Researcher: A tryptophan in a helix, with hydrophobic residues and two arginines nearby, marks this site on the ribosomal silencing factor RsfS from an unclassified Candidatus Omnitrophota bacterium. The binder is a nanobody, numbered sequentially rather than by an antibody scheme.

Target: MAAKKKVTLGKTITGKEKALKILSFALGKKAQDPIIIDIRSLSHFCDYFILCSGTSQRHARAIYEEVIKSSKKNKIGIHHCENDSSSSWLLVDYYDIIMHIFTEESREFYGIERLWREAKRIRIPKKVLGNTEFNS

Starting nanobody: QVQLVETGGGLVQPGGSLKLSCAASGSISRILYMGWYRQAPGKQRELVATMAFTGGTDSEDSVKGRFTISRDNAKNTVYLQMNSLKPEDTAVYYCNAVQIYGSVKDYWGQGTQVTVSS

Computed backbone of the complex, before any changes:
């Protein structure tokens, strides 16, 4: 009996595919300098970090709000998200993925991505970087 | 809440050594990294050295080879061994811990003065 084409209903989008989709939401709001870091070989804490920058606190908040809105629209579950009054470094926590949205100044000040310089970076396809249709 | 307690600052001659200690206490789960920043008079606070929960480290180029960060996980304590101290290392050294539990929570110690002078 040939199996019907099946949507993977019992498994949400995960892994690299999920990280790239979440990043595309941020890129739709012109997030800068994106990277995806593979944490899986280093810890059971989570699978991936996504880092990106806004050019100002206002821009970083706009990226954050767009990521949350688009995640809900696309049925990607968010574990926790909060705006801190010190909002130069915002998080969206998806359990397996943690998205970090910095102002450019805070990203340089904290420099946290250098802590994982030896971790594998996930290649971001050109279609994700330059294709705003991914976010529309 | 995380509290950070720093010890080990002081006055030392050029070429000397100091060891700074920072102990974290309170609700210490999900600390992303701990480490040290410094602020010299009239300058911005700058990174000295940090260590991630995964053991990865980062340090500012001017201290590489002279300063070593280490930790004792059982005591939730990071150390900064500072060797071959120079007058330009004179600053207030701040312990920093960043916790990622729902949001970023950025904790700073009160600072400890390091003075390198003959």
């Amino acid at each position: 009996m040939a199996a019907k084409k099946k949507v993977t209903l019992g498994k949400t989008i995960t892994g690299k595919e999920k990280a790239l989709k979440i990043l595309s939401f941020a890129l739709g709001k012109k997030a800068q300098d994106p990277i995806i870091i593979d944490i899986r070989s280093l810890s059971h804490f989570c699978d991936y970090f996504i880092l990106c920058s806004g050019t100002s606190q206002r821009h970083a908040r706009a990226i954050y709000e767009e990521v949350i809105k688009s995640s809900k629209k696309n049925k990607i579950g968010i574990h926790h998200c909060e705006n801190d009054s010190s909002s130069s470094w915002l998080l969206v926590d998806y359990y397996d993925i943690i998205m970090h949205i910095f102002t450019e100044e805070s990203r340089e000040f904290y420099g946290i991505e250098r802590l994982w310089r030896e971790a594998k970076r996930i290649r971001i396809p050109k279609k994700v970087l330059g294709n705003t249709e991914f976010n529309s | 809440q995380v509290q950070l307690v720093e010890t080990g600052g002081g006055l030392v001659q050029p070429g000397g050594s100091l060891k700074l200690s920072c102990a974290a206490s309170g609700s210490i789960s999900r600390i992303l990294y701990m480490g040290w920043y410094r602020q010299a008079p009239g300058k911005q606070r700058e990174l000295v050295a940090t260590m991630a929960f995964t053991g990865g480290t980062d340090s500012e180029d001017s201290v590489k080879g002279r300063f070593t960060i280490s930790r004792d996980n059982a005591k939730n304590t990071v150390y900064l061994q500072m060797n071959s101290l120079k007058p330009e290392d004179t600053a207030v050294y701040y312990c920093n811990a960043v916790q990622i539990y729902g949001s970023v929570k950025d904790y700073w110690g009160q600072g400890t003065q390091v003075t390198v002078s003959s």

Modeller: Every structure and binding effect we discuss is computed, not measured. Each variant is compared with the baseline, the best design so far.

Researcher: In CDR1, Leu32 rests against target Phe49, Trp89 and Trp116, while CDR3's Gly102 grazes target His80 to Glu82. What happens to binding with L32I/G102A?

Modeller: It's predicted to get much weaker. Ala102 meets His80, but Ile32 only brushes the target's aromatics. Its earlier branching may spoil the fit, though neither swap is isolated.

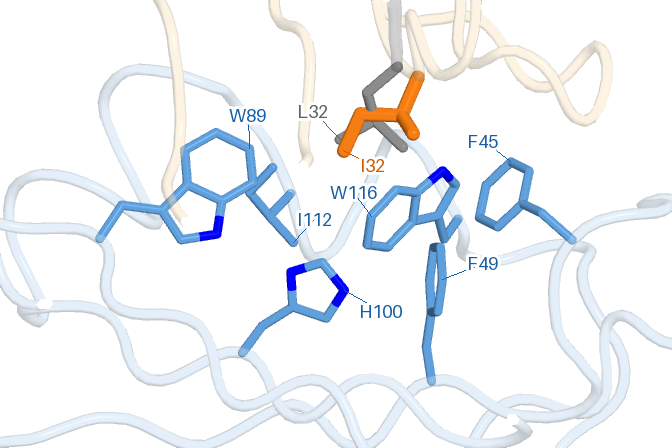
L32I near target Phe49, Trp89 and Trp116, with the old side chain gray, the new one orange and target residues blue. Here and below, any dashes link polar atoms that lie close in one sampled model; the text counts only contacts that most of the models share.

Researcher: Gly56 in CDR2 skims target Leu115. Does G56R strengthen or weaken the complex?

Modeller: Weakens it, in the prediction. Arg56 reaches target Leu42 and forms a salt bridge with Glu118, but binder Thr54 loses its hydrogen bond to target Trp116, apparently a poor trade.

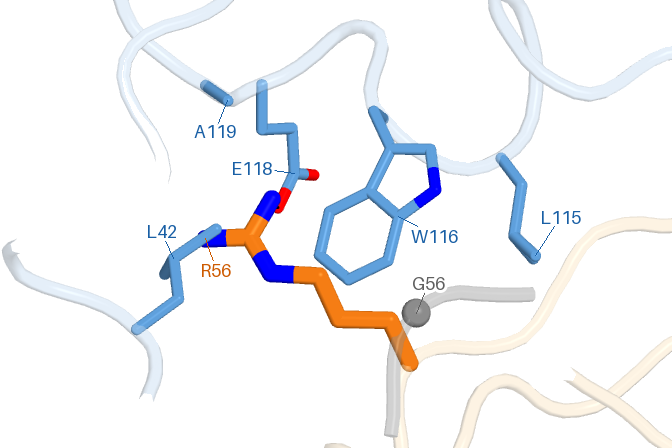
G56R near target Leu42, Leu115 and Glu118.

Researcher: Binder Thr57 makes a backbone hydrogen bond to target Arg117. Is binding better after T57I, or not?

Modeller: Not better; predicted binding is about the same, so the baseline stays. The bond survives, as a backbone interaction can, though binder Ile100 loses contact with target Phe45.

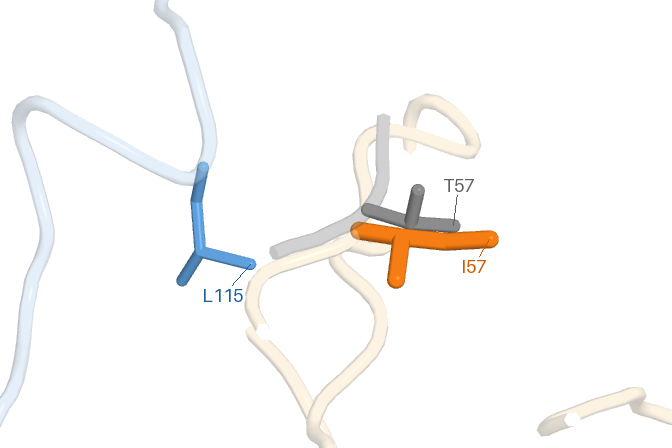
T57I beside target Leu115.

Researcher: Take that swap within T57I/I100L/S103G/D106H. In CDR3, Ile100 touches target Phe45 and Leu91, Ser103 grazes Glu82, Asp84 and Leu91, and Asp106 hydrogen-bonds to target Tyr110. Is the set enhancing, neutral or detrimental?

Modeller: Enhancing for predicted affinity, and it becomes the baseline. Leu100 adds target Ile98, and His106 lies against target Trp89 and Tyr110. Binder Tyr33 also reaches Trp89, and Gly102 forms a backbone-to-backbone hydrogen bond with target Glu82. Fuller hydrophobic coverage and a more flexible loop may help, but no single swap earns the credit.

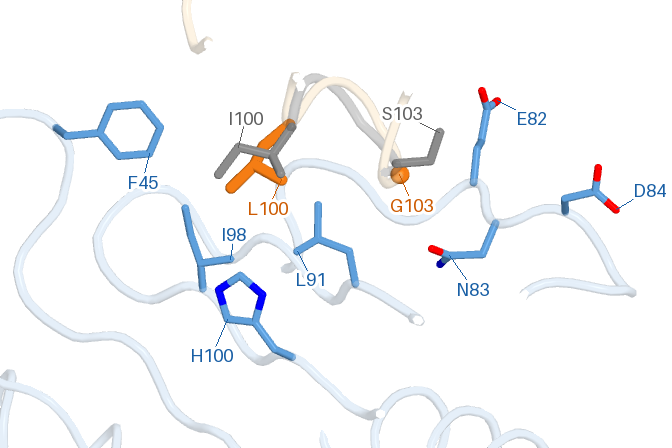
I100L/S103G near target Phe45, Glu82, Leu91 and Ile98.

Researcher: Binder Asp58 forms a salt bridge with target Arg114 and touches Leu115, while binder Val104 covers target Trp89 and Leu91. What happens if we go with D58L/V104R?

Modeller: Predicted binding gets far weaker. Leu58 keeps the packing without the charge pair, Arg104 merely grazes target Glu82, and binder Thr54 and Gly102 lose their hydrogen bonds. Both swaps plausibly mismatch their surroundings.

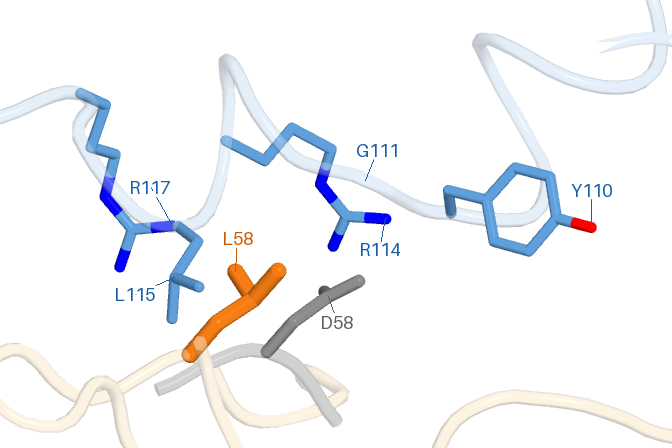
D58L near target Arg114, Leu115 and Arg117.

Researcher: Does V104P, replacing that same valine over Trp89 and Leu91, strengthen or weaken the complex?

Modeller: Weakens it, as modelled. Pro104 leaves both partners and just brushes target Asp84. Binder Tyr101 gains target His80 and Asp93, but binder Arg30 loses its salt bridge to Asp93, and the Glu82 backbone bond goes. Proline probably reshapes CDR3.

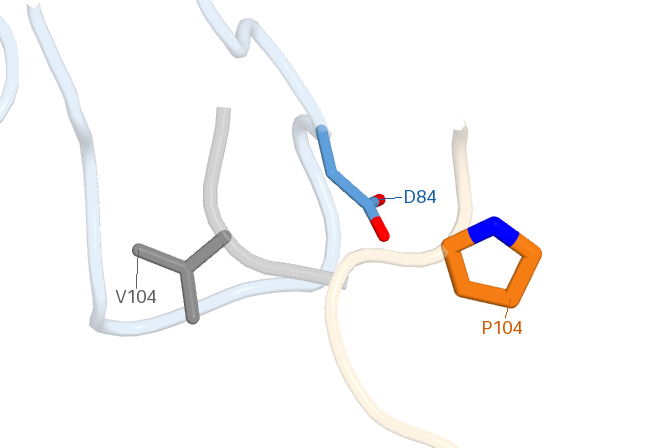
V104P near target Asp84, with the old binder laid onto the new pose.

Researcher: Binder Leu100 sits against target Phe45, Leu91 and Ile98. Is binding better after L100Y?

Modeller: No, it's predicted to be far worse, with no reliable placement of the nanobody. Tyrosine's hydroxyl may suit this hydrophobic patch poorly, or its ring may crowd binder Leu32.

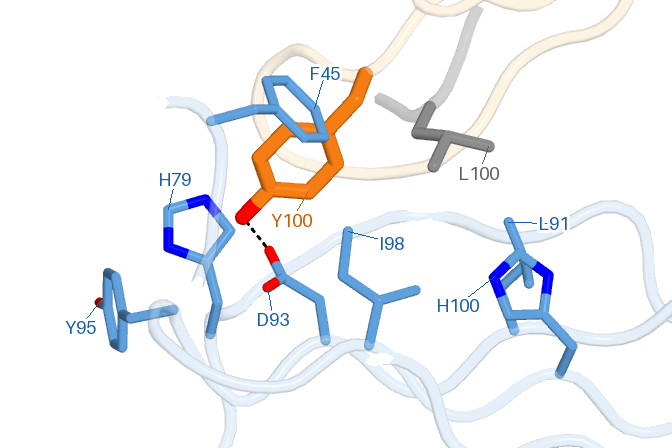
L100Y near target Phe45, Leu91 and Ile98.

Researcher: Ile31 in CDR1 has only a glancing contact with target Phe45. How would you classify I31H?

Modeller: Strongly detrimental to computed affinity. His31 contacts target Phe45, Leu91 and Ile98 and hydrogen-bonds to Asp93, but the nanobody shifts and its Leu32 loses all three aromatic partners. The new contacts seem to displace more valuable ones.

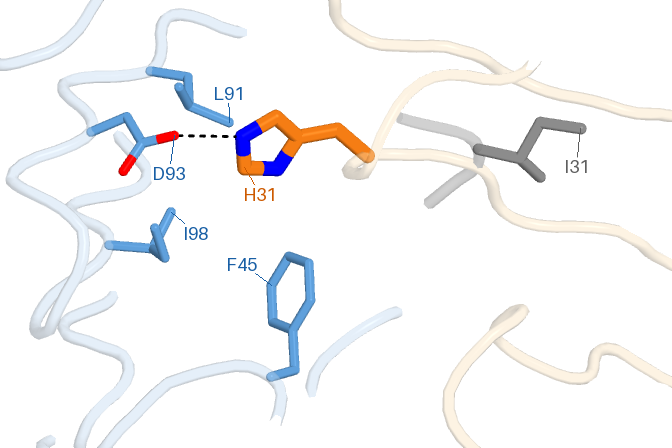
I31H near target Phe45, Leu91, Asp93 and Ile98, with the old binder laid onto the new pose.

Researcher: Binder Ala52 rests on target Leu115 and Trp116, while binder Ile31, Leu32 and Leu100 face the hydrophobic patch around Phe45 and Phe49. What happens with I31W/L32W/A52W/L100W?

Modeller: Expected binding falls sharply, and no dependable arrangement emerges. Four tryptophans probably overfill the interface.

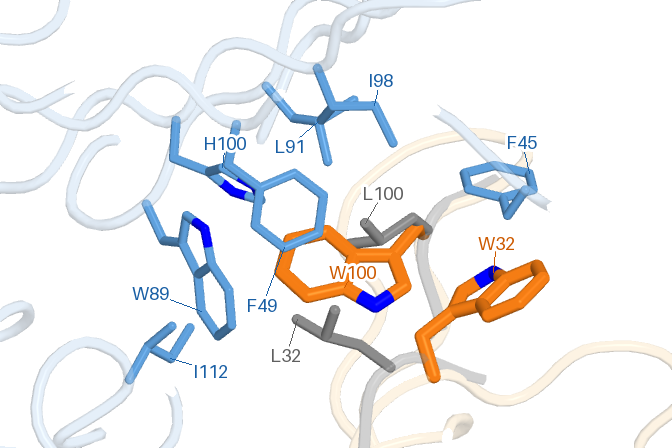
L100W/L32W near target Phe45, Phe49, Trp89 and Leu91.

Researcher: Return to binder Asp58, paired with target Arg114. Does D58L alone strengthen or weaken the complex?

Modeller: It greatly weakens the modelled complex. Leu58 touches target Gly111, Arg114 and Leu115, but the salt bridge is gone and binder Tyr33 leaves Trp89. With the swap isolated, it appears that packing can't replace the negative charge here.

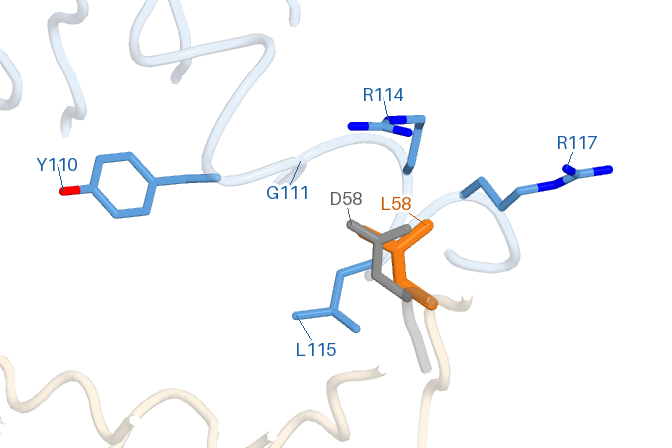
D58L near target Gly111, Arg114 and Leu115.

Researcher: Binder Ile57 holds the backbone bond to target Arg117. Is binding better after I57L, or not?

Modeller: It's far worse, by prediction. Leu57 trades that bond for contact with target Leu42 and Glu118, and binder Phe53 comes off target Ser43, Phe45 and Trp116. Threonine and isoleucine both branch at the beta carbon, which may keep CDR2 in shape.

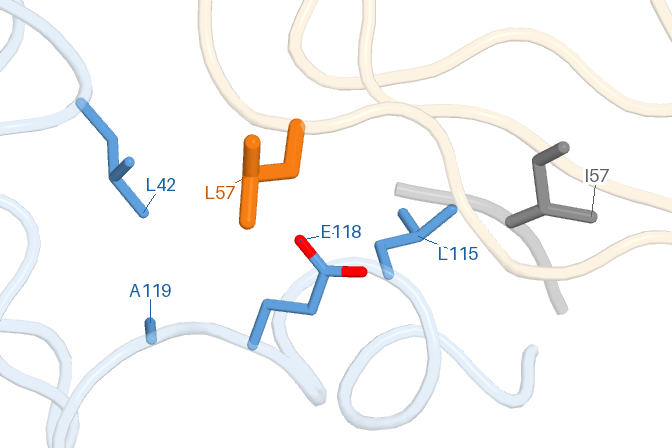
I57L near target Leu42 and Glu118, with the old binder laid onto the new pose.

Researcher: Binder Arg30 and Asp58 pair with target Asp93 and Arg114, while Ile31 grazes target Phe45 and Phe53 leans on it. Is R30E/I31D/F53G/D58G enhancing, neutral or detrimental?

Modeller: Severely detrimental to predicted affinity, leaving no trustworthy pose. Removing both salt bridges and an aromatic ring, while putting acids near Asp93, could all contribute.

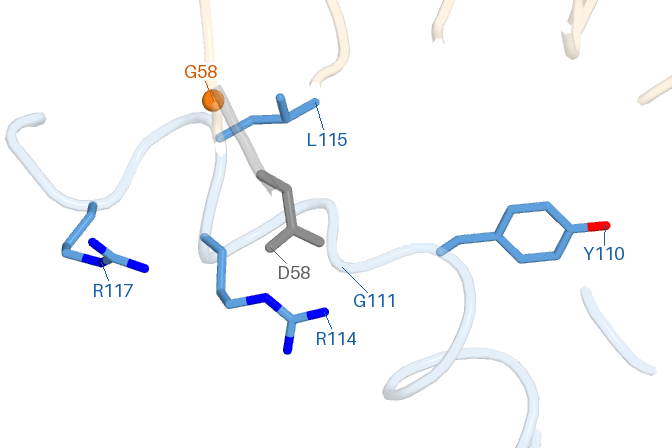
D58G near target Arg114, Leu115 and Arg117.

Researcher: Binder Ala52 still rests on target Leu115 and Trp116. What happens to binding with A52G?

Modeller: It's predicted to improve, making this the baseline. Gly52 hardly touches either, but binder Phe53 gains target Ile39 and Phe49, and Leu32 gains target Ile112. Removing the methyl probably lets those side chains settle closer, outweighing the loss of Tyr33's Trp89 contact and the Glu82 backbone bond.

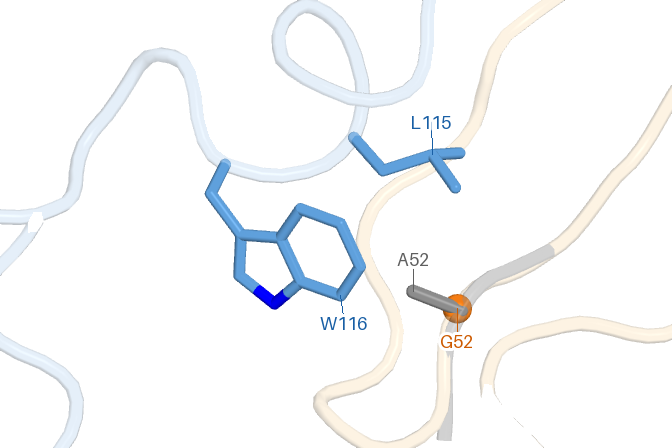
A52G beside target Leu115 and Trp116.

Researcher: Binder Leu32 now contacts target Phe49, Trp89, Ile112 and Trp116, and Gly102 skims target His80 to Glu82. Does L32A/G102S strengthen or weaken the complex?

Modeller: Weakens it greatly in the prediction, and the binding geometry becomes uncertain. Alanine likely leaves a hydrophobic gap, although Ser102 may share the blame.

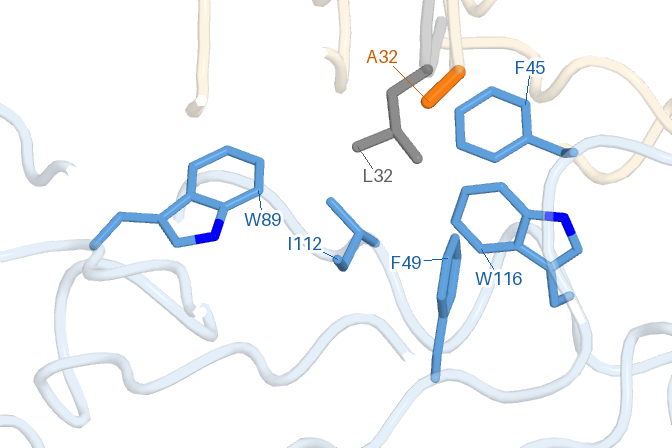
L32A near target Phe49, Trp89, Ile112 and Trp116.

Researcher: Alongside that same Leu32, binder Leu100 touches the target's Phe45, Leu91, Ile98 and His100. Is binding better after L32D/L100F?

Modeller: Not better; it's computed to be roughly unchanged, so both leucines stay. Asp32 only grazes Phe45, while Phe100 takes over target Phe49 and Trp89. Binder Tyr33 gains target Trp89 and Tyr110, though Arg30 loses its salt bridge. The phenyl ring may compensate by filling the space Leu32 vacates.

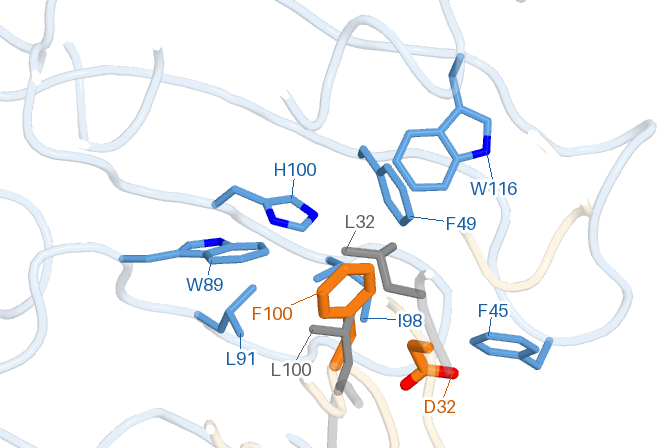
L100F/L32D near target Phe45, Phe49, Trp89 and Leu91.

Researcher: Binder Arg30 pairs with target Asp93, Leu32 sits among the aromatics, and Gly52 and Gly102 touch the target lightly. How would you classify R30E/L32R/G52D/G102N?

Modeller: Highly detrimental to expected affinity, with no credible docking. Repulsion from Asp93 and charges on hydrophobic surfaces are likely causes, but can't be separated.

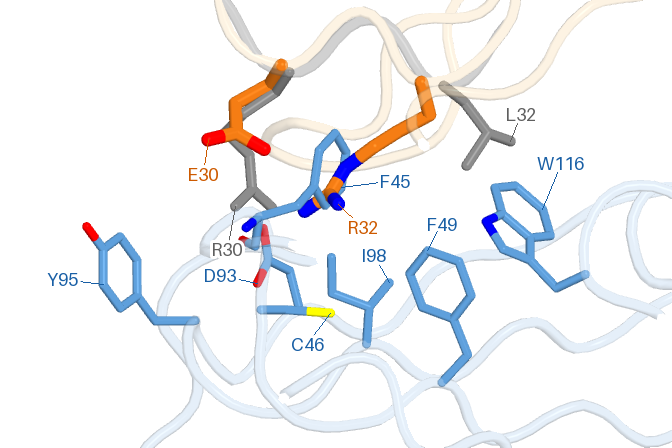
L32R/R30E near target Phe45, Phe49 and Asp93, with the variant laid onto the earlier design's pose.

Researcher: Binder Thr54 touches target Leu42 and Trp116, hydrogen-bonding to the latter, while binder Tyr101 has no lasting target contact. What happens with T54S/Y101R?

Modeller: Predicted binding improves, and both swaps join the baseline. Ser54 keeps Leu42 and the hydrogen bond, Arg101 finds no steady partner, and Gly102 regains its backbone bond to target Glu82. That bond may help, but the contacts don't reveal which swap matters.

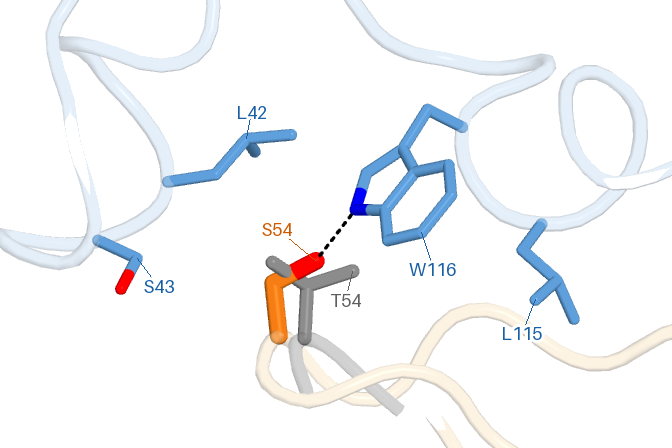
T54S near target Leu42 and Trp116.

Researcher: Binder Ile57 now only brushes target Arg114, Leu115 and Arg117. Does I57L strengthen or weaken this complex?

Modeller: Again it's predicted to weaken it greatly, here without a reliable pose. Such light contacts don't explain the loss, which suggests a role in shaping the loop.

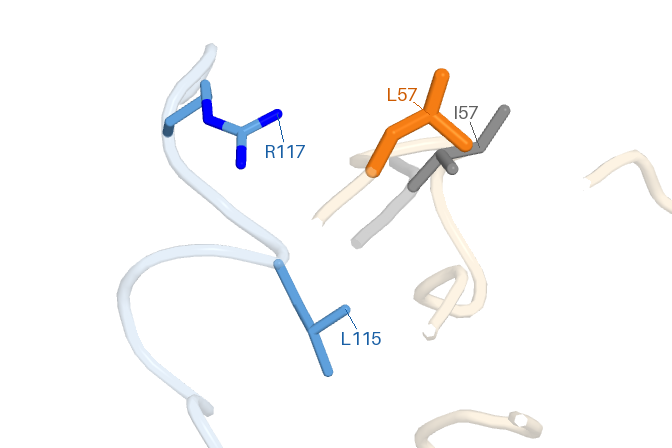
I57L near target Leu115 and Arg117.

Researcher: Which design is best overall?

Modeller: The one carrying A52G/T54S/T57I/I100L/Y101R/S103G/D106H. It's predicted to bind far better than the start, with a confidently modelled interface.

Its sequence: QVQLVETGGGLVQPGGSLKLSCAASGSISRILYMGWYRQAPGKQRELVATMGFSGGIDSEDSVKGRFTISRDNAKNTVYLQMNSLKPEDTAVYYCNAVQLRGGVKHYWGQGTQVTVSS

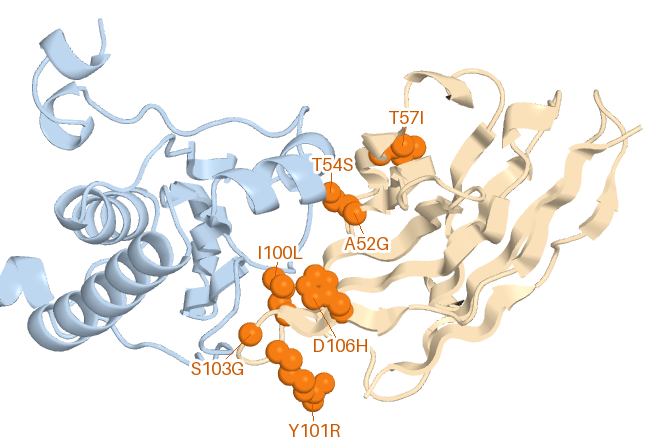
The whole final complex, with the target pale blue, the binder pale orange and side chains that differ from the start as orange spheres.

Researcher: So what does this target want from a binder?

Modeller: The predictions favor closely fitted hydrophobic side chains: binder Leu32 and Phe53 against target Phe49 and Trp116, and binder Leu100, Val104 and the ring of His106 across target Phe45, Trp89, Leu91 and Tyr110. Around these, they favor a positive charge at binder position 30 for target Asp93, a negative one at 58 for target Arg114, and a small polar residue at 54 hydrogen-bonding to Trp116. Glycine at 52 and a beta-branched residue at 57 seem to support the fit.

They disfavor leucine at 57 or 58, proline at 104, tyrosine at 100 and wholesale added bulk. Replacing Leu32 is tolerated only alongside Phe100 among these variants. New contacts, like those from His31 or Arg56, appear to be a poor bargain when they dislodge established ones.